Side-chain substitutions in a minibinder against an ABC transporter ATP-binding protein

The target, an ABC transporter ATP-binding protein from Bacillota: MRRNRLAERYYTDRARISRTEDYETTYGETRLQPDLLIYDGVPCRISQKVLAVNGQTETTNRIAYETKLFLSSQYKIKQGDKIAVTRGLSTRLYTAGEPFLYADHQEISLQRKDNA

The starting design, a 75-residue minibinder: SYDITRAQVNKMMRDLRAEYRAMSSAAELADYIKQVANLGYIYYKTAESKKIKAYIAKNFRKLMAEMLKKLKELQ

Structure prediction before any mutation:
């Protein structure tokens, strides 16, 4: 596997990816293993762009932003993963959408998690 | 805001130039050109302002032309 080392050297952000997984008890109960750490310290770049351009009825079509995460395709991300993205001292939490894979990198739509 | 600054673009260009100029293998440089093109695509796509997008495109276009010229010389 020949990773895209150049892009990773220039990624500005770091991601911590965790996943909630179910397991089944002897009696068939489903229980959760929350926040299973999958990857830490992942070089990445977050991008935020205005998604909707024409909101002429601003009260009905005010889609603010599209947030995407760019990282190496070597990391196996699943839709629904929790992704904490850190730049400097600032960390924000997101839920991963379905990854779109390219040869050397992947792009993942992110939805912001509220802290409430 | 997640936007890259002009100063950061300038530093990136300086580092990329130092690296490609040290290469003496056509195969190594050809691979590096592909990696730089991908890097430029990512930064252009993720840049937020129109001014910064244009600055990135201008700088990467110049760098690509330089590297392609050297590649031709090595072949």
């Amino acid at each position: 596997m020949r990773r895209n080392r150049l892009a990773e050297r220039y990624y500005t952000d770091r991601a911590r990816i965790s996943r909630t997984e179910d397991y089944e008890t002897t009696y068939g109960e489903t229980r959760l293993q929350p926040d299973l750490l999958i990857y830490d310290g992942v070089p990445c770049r977050i991008s935020q762009k205005v998604l909707a351009v024409n909101g002429q009825t601003e009260t009905t079509n005010r889609i603010a932003y599209e947030t995407k995460l760019f990282l190496s395709s070597q990391y196996k991300i699943k839709q629904g993963d929790k992704i904490a993205v850190t730049r400097g001292l600032s960390t924000r939490l997101y839920t991963a959408g379905e990854p779109f894979l390219y040869a050397d990198h992947q792009e993942i739509s992110l939805q912001r998690k509220d802290n409430a | 805001s997640y936007d890259i600054t002009r100063a950061q673009v300038n530093k990136m260009m300086r580092d990329l130039r130092a690296e490609y100029r040290a290469m003496s293998s056509a195969a190594e440089l050809a691979d590096y050109i592909k990696q730089v093109a991908n890097l430029g695509y990512i930064y252009y796509k993720t840049a937020e302002s129109k001014k910064i997008k244009a600055y990135i495109a201008k700088n990467f276009r110049k760098l690509m032309a330089e590297m392609l010229k050297k590649l031709k010389e090595l072949q």

The site combined a helical stretch of the target, carrying L6, R9 and Y10, with strands bearing R45 through K49, F70, H105 and E107. The starting binder laid its second helix across both parts, while its first helix met the target helix and its N-terminal loop reached target R87. All structures and outcomes here were computed rather than measured, with each change judged from its predicted interface. Each mutant was built on the current lead, the best design up to that point, and substitutions always refer to the binder.

The first mutant, T46E, replaced a second-helix threonine that hydrogen-bonded to target R45 and lay against R45, S47 and F70. Computed binding went down. The binder could no longer be placed reliably, so the glutamate's contacts were unknown. Its long, charged side chain may have been too much for this spot, despite the arginine nearby.

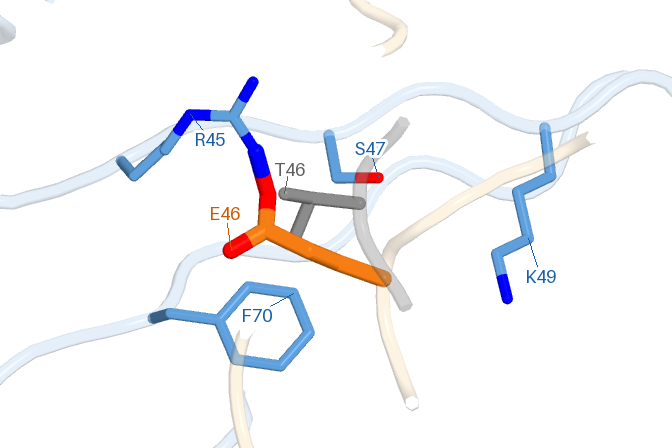
T46E beside target R45, S47, K49 and F70, with the old side chain in gray, the new one in orange and target residues in blue. Only one of the repeated predictions is pictured each time, with dashes for its possible hydrogen bonds; some don't hold up in repeat predictions, and the text doesn't count them.

Q35E changed a second-helix glutamine that rested on target L6 and hydrogen-bonded to its backbone. Computed binding held level, and the substitution was not kept. The glutamate preserved both interactions and added a salt bridge to target R5, which perhaps only repaid the cost of drawing the charges out of water.

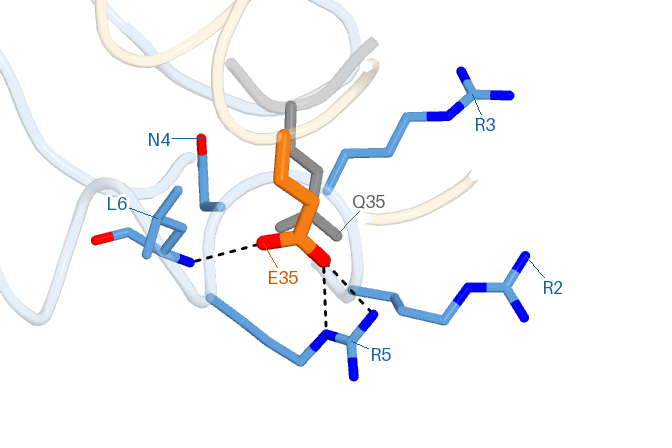
Q35E with the target segment from R2 to L6.

Y44W enlarged a second-helix aromatic residue that had no consistent contact with the target. Computed binding was essentially unchanged. The tryptophan found no partner either, so its extra surface probably went unused.

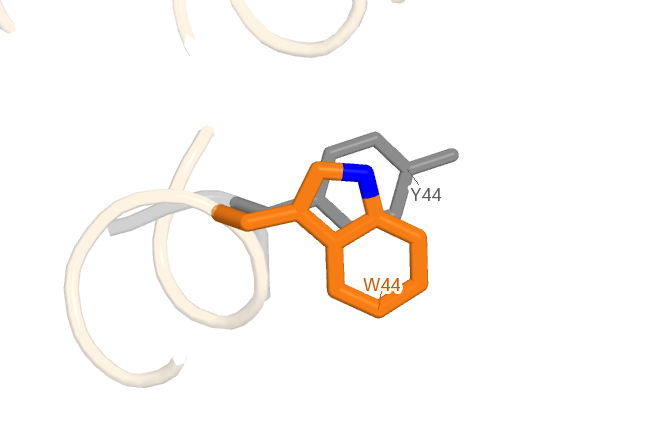
Y44W, with no target residue close enough to draw.

The next mutant combined E19L, Y32F and T46N. In the first helix, E19 formed a salt bridge with target R9; in the second, Y32 touched target L6 and T46 met target R45, S47 and F70. Computed binding fell sharply, and no dependable bound arrangement emerged. Losing the charge pair or crowding position 46 could have been responsible, but the effects could not be separated.

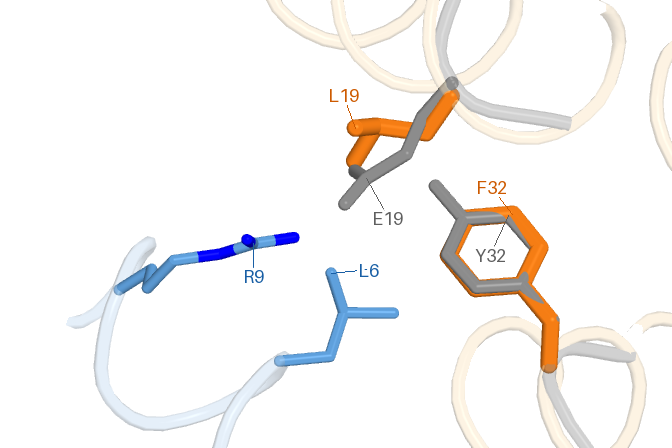
E19L and Y32F laid onto the earlier design's pose, near target L6 and R9.

Y43M replaced a second-helix tyrosine that leaned on target Y10 and R45 and hydrogen-bonded to the Y10 backbone. Computed binding went up by a large margin, making this the current lead. The methionine kept only the packing against Y10, but binder I4 and I42 now reached that ring too, and binder K45 gained a hydrogen bond to target Y102. Some contacts disappeared, including the hydrogen bond from binder T46 to target R45. A slimmer, flexible side chain plausibly let the binder settle more closely around Y10.

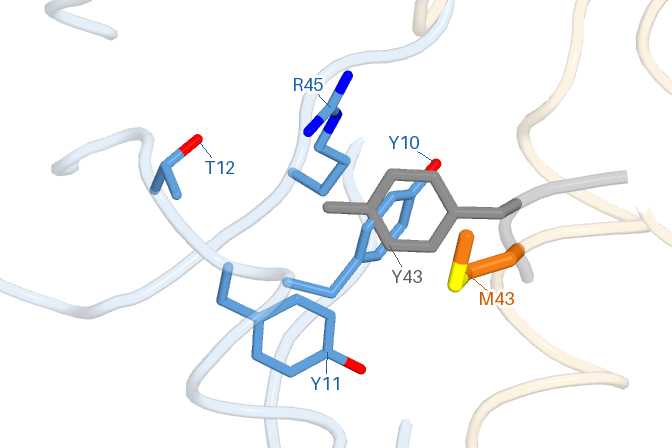
Y43M with target Y10, Y11, T12 and R45.

A27M lengthened an alanine early in the second helix that made no regular target contact. There was no appreciable change in computed binding. The methionine apparently sat too far from the interface to contribute.

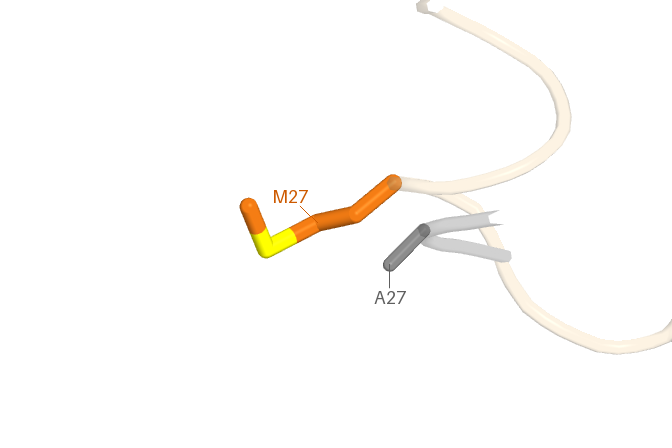
A27M, with no target residue within drawing range.

D3E, E19D and K45M came together. Loop residue D3 grazed target R45, and E19 paired with target R9. In the second helix, K45 lay on target F70, hydrogen-bonded to Y102 and formed a salt bridge with E107. Computed binding rose, and all three substitutions entered the current lead. E3 still only grazed R45, D19 retained the salt bridge, and binder M12 gained contact with R9. M45 kept F70 while giving up the lysine's polar partners. A nonpolar chain may have suited F70, or the shorter acid may have positioned R9 better, but no single substitution could be credited.

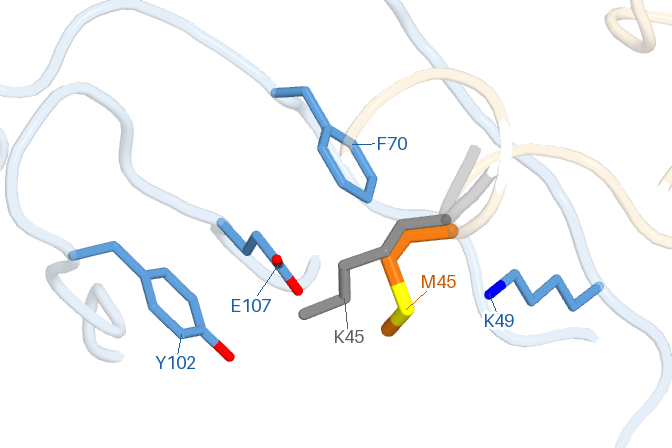
K45M among target K49, F70, Y102 and E107.

I42M altered a second-helix isoleucine nestled among target Y10, Y11, F70 and H105. Computed binding dropped steeply. The methionine reached Y11 and H105 but missed Y10 and F70, while binder Y41 came off H105 and binder M45 came off F70. Isoleucine's compact, branched shape seemed to fit this aromatic cluster in a way that hydrophobicity alone could not reproduce.

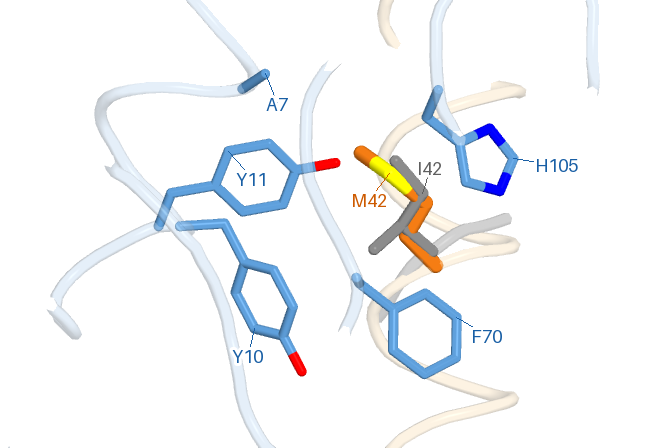
I42M amid target A7, Y10, Y11, F70 and H105.

Y2V replaced the N-terminal loop tyrosine, which lay against target I46, Q48 and R87 and made backbone hydrogen bonds to R45 and R87. Computed binding declined. The valine kept those bonds but lost the packing, probably because it lacked the ring's reach. New hydrogen bonds from binder N38 and Y41 to target H105 and E107, respectively, did not compensate.

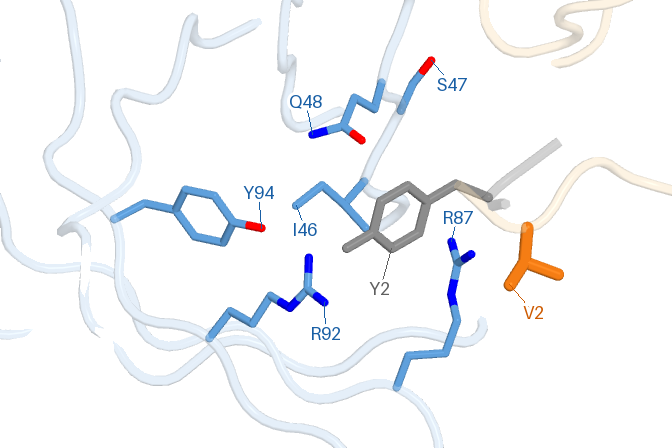
Y2V near target I46, Q48, R87 and Y94.

Another mutant carried Q35N, A47V and E48K. Q35 touched target L6 and bonded to its backbone; in the loop after the second helix, A47 had no stable contact and E48 brushed target Q48, K49 and V50. Computed binding went down substantially. N35 stayed on L6 without the hydrogen bond, V47 skimmed target Y10, and K48 skimmed target Q48. Binder Y2 also lost much of its hold. The shorter amide or the charge reversal near target K49 might have contributed, though neither was tested alone.

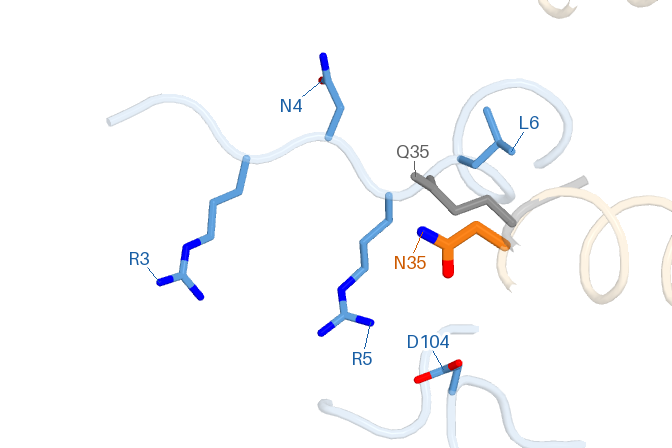
Q35N with target R3 through L6 and D104.

E3Q, L16M and E28K changed, respectively, a residue in marginal contact with target R45, a first-helix leucine on target L6, and a second-helix residue with no steady partner. Computed binding stayed about the same, and none was adopted. M16 still met L6, while Q3 and K28 made no lasting contact. Hydrogen bonds were both gained and lost elsewhere, and methionine appeared to be an adequate stand-in for leucine.

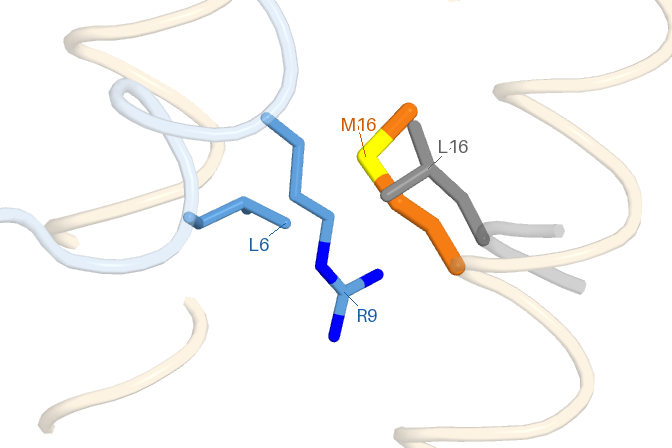
L16M next to target L6 and R9.

M43A, T46N and K53Q were tried as a set. M43 rested on target Y10, and K53 in the third helix had no regular contact. T46 by now hydrogen-bonded to target Y10, made a backbone hydrogen bond with S47, and touched both along with F70. The result was a large fall in computed binding, with no trustworthy placement of the binder. Reduced cover for Y10 and a bulkier residue at 46 were both plausible causes.

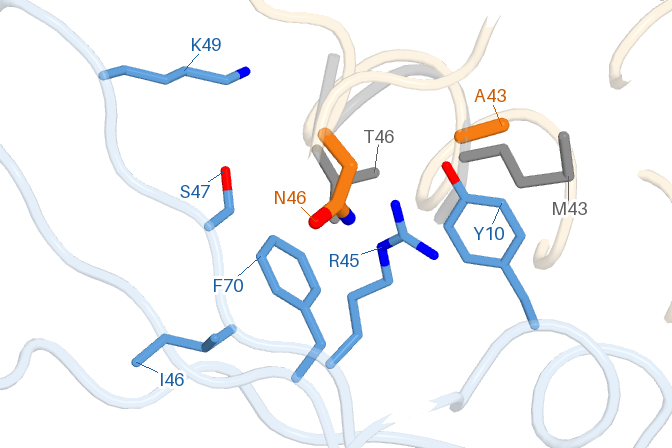
T46N and M43A near target Y10, R45, S47 and F70.

D15N neutralized a first-helix aspartate at the fringe of target R9. Computed binding hardly moved. The asparagine was equally peripheral, suggesting that this charge mattered little.

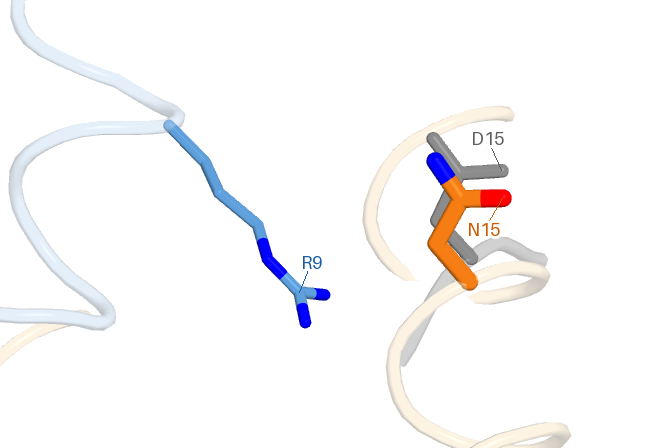
D15N beside target R9.

D19Y put an aromatic ring in place of the aspartate paired with target R9. Computed binding went down markedly. The tyrosine made no persistent contact, and binder M12 lost touch with R9 as well. The acid had probably both attracted the arginine and held it where M12 could pack against it.

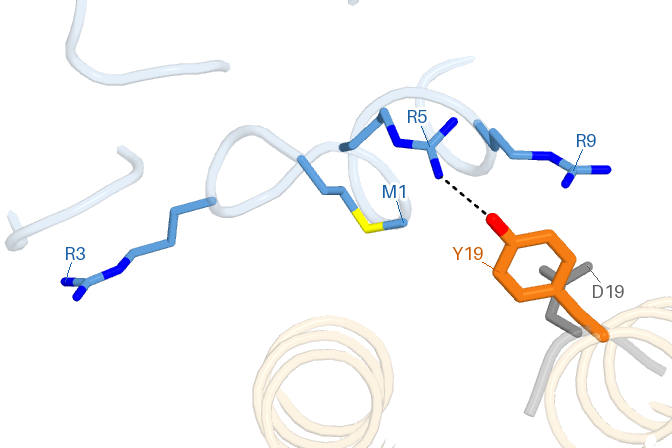
D19Y with target M1, R3, R5 and R9.

Y2G removed the side chain that lay across target I46, Q48 and R87. Computed binding decreased. Glycine retained only the backbone hydrogen bond to target R45. As with valine, the loss pointed to a contribution from the ring itself.

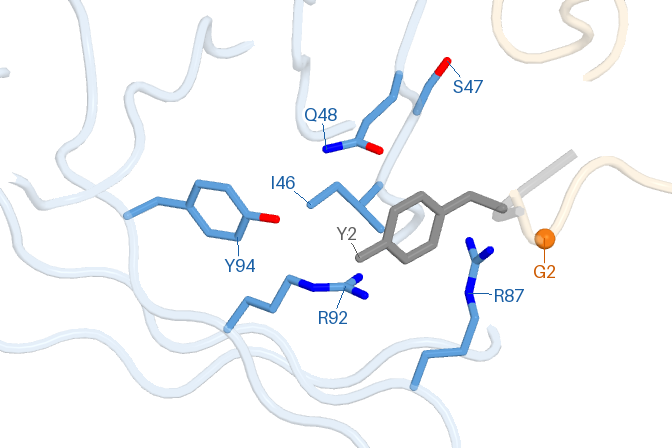
Y2G alongside target I46, Q48, R87 and Y94.

E3Q, D19N and E28D followed. E3 had lightly touched target R45, D19 had formed the salt bridge to target R9, and E28 had lacked a steady partner. Computed binding fell far below that of the current lead. N19 scarcely reached R9, binder M12 again lost that arginine, and Q3 and D28 made no consistent contact. A new salt bridge from binder D31 to target R2 did not rescue the mutant. Given the D19Y result, the missing charge at 19 was the likeliest cause, although it was not isolated here.

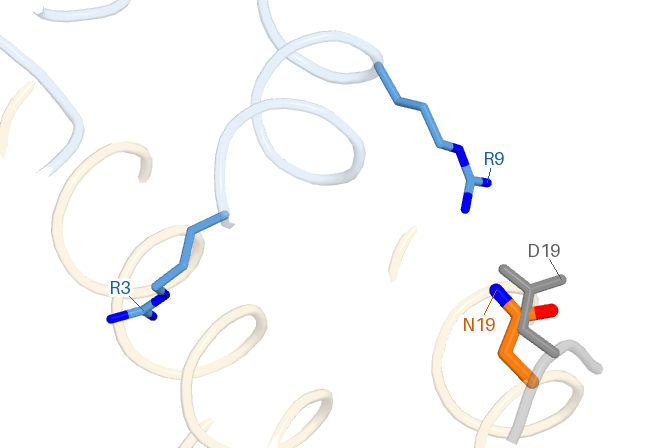
D19N near target R3 and R9.

T46S removed a methyl group from the threonine that sat against target Y10, S47 and F70. Computed binding went up, and this mutant became the current lead. Serine kept the hydrogen bond to Y10, the backbone bond with S47 and the packing against Y10 and F70, though it no longer pressed on S47. Binder E48 gained a hydrogen bond to the backbone of target Q48. Keeping the hydroxyl on a smaller side chain may have eased the adjoining loop toward the target strand.

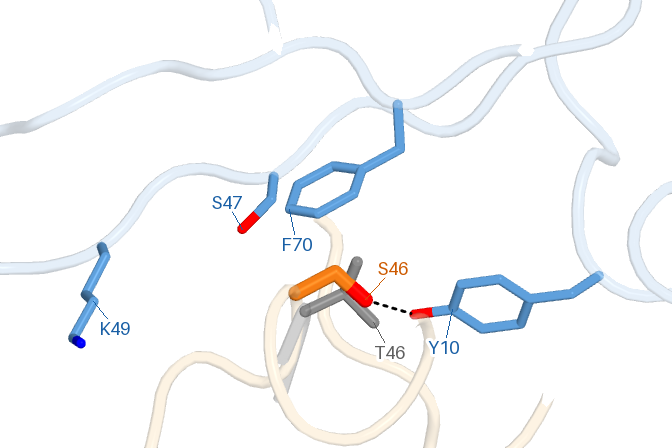
T46S with target Y10, S47, K49 and F70.

M12Q, Q35Y and I42S changed a first-helix methionine on target R9 and Y10, the glutamine on target L6, and the isoleucine among target Y10, Y11, F70 and H105. Computed binding dropped heavily, and the binder's position became uncertain. Making two nonpolar contacts polar likely weakened the patch around Y10, though the bulky tyrosine could also have interfered.

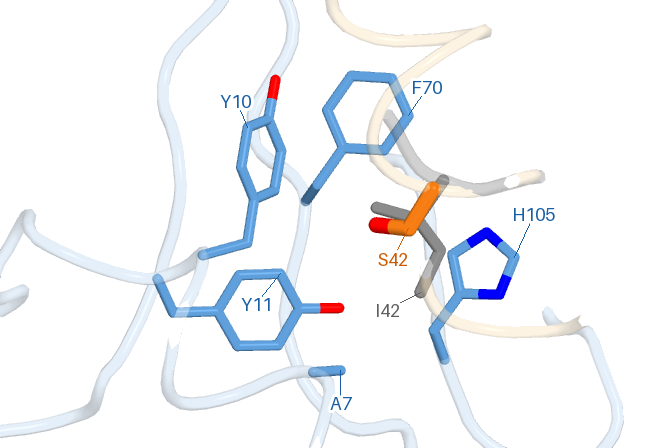
I42S laid onto the earlier design's pose, among target A7, Y10, Y11, F70 and H105.

Y41F took the hydroxyl off a second-helix tyrosine that leaned on target H105. Computed binding remained level, so the tyrosine stayed. Phenylalanine kept H105 and also touched target Y102, which suggested that the hydroxyl was dispensable.

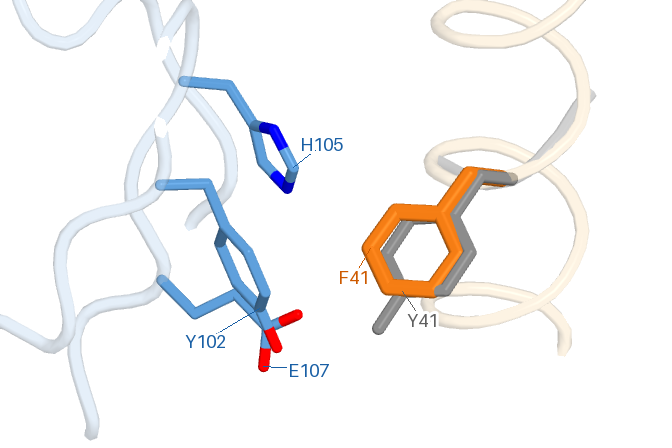
Y41F beside target Y102, H105 and E107.

The best design overall was the T46S mutant, which also carried D3E, E19D, Y43M and K45M. Its computed binding was far above that of the starting design, and its interface was predicted with confidence.

Its sequence: SYEITRAQVNKMMRDLRADYRAMSSAAELADYIKQVANLGYIMYMSAESKKIKAYIAKNFRKLMAEMLKKLKELQ

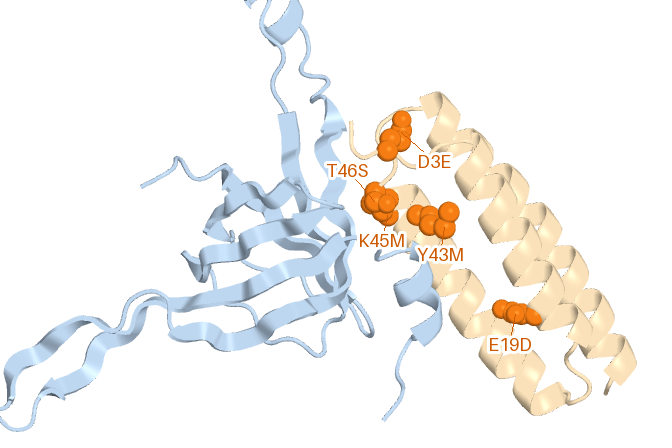
The final complex, with the target in pale blue, the binder in pale orange and the side chains that differ from the start as orange spheres.

The predictions favored a binder that fitted nonpolar side chains closely around target Y10 and F70: branched isoleucine at 42, methionine rather than tyrosine at 43, and a small hydroxyl-bearing residue at 46, preferably serine. Binder I4, M12, L39 and M45 completed that patch, while L16, Y32, Q35 and V36 covered target L6, though the individual needs of these positions were less well established. On either side, the predictions favored an acid at binder position 19 to pair with target R9, and tyrosine at binder position 2 to lie against target I46, Q48 and R87.

The changes to avoid, on this evidence, were removing the charge at 19, shrinking residue 2, reshaping residue 42 and enlarging residue 46. Extra bulk at 27 or 44 and an added salt bridge at 35 brought no predicted gain, so close fit at the center of the site appeared to matter more than new interactions at its edge.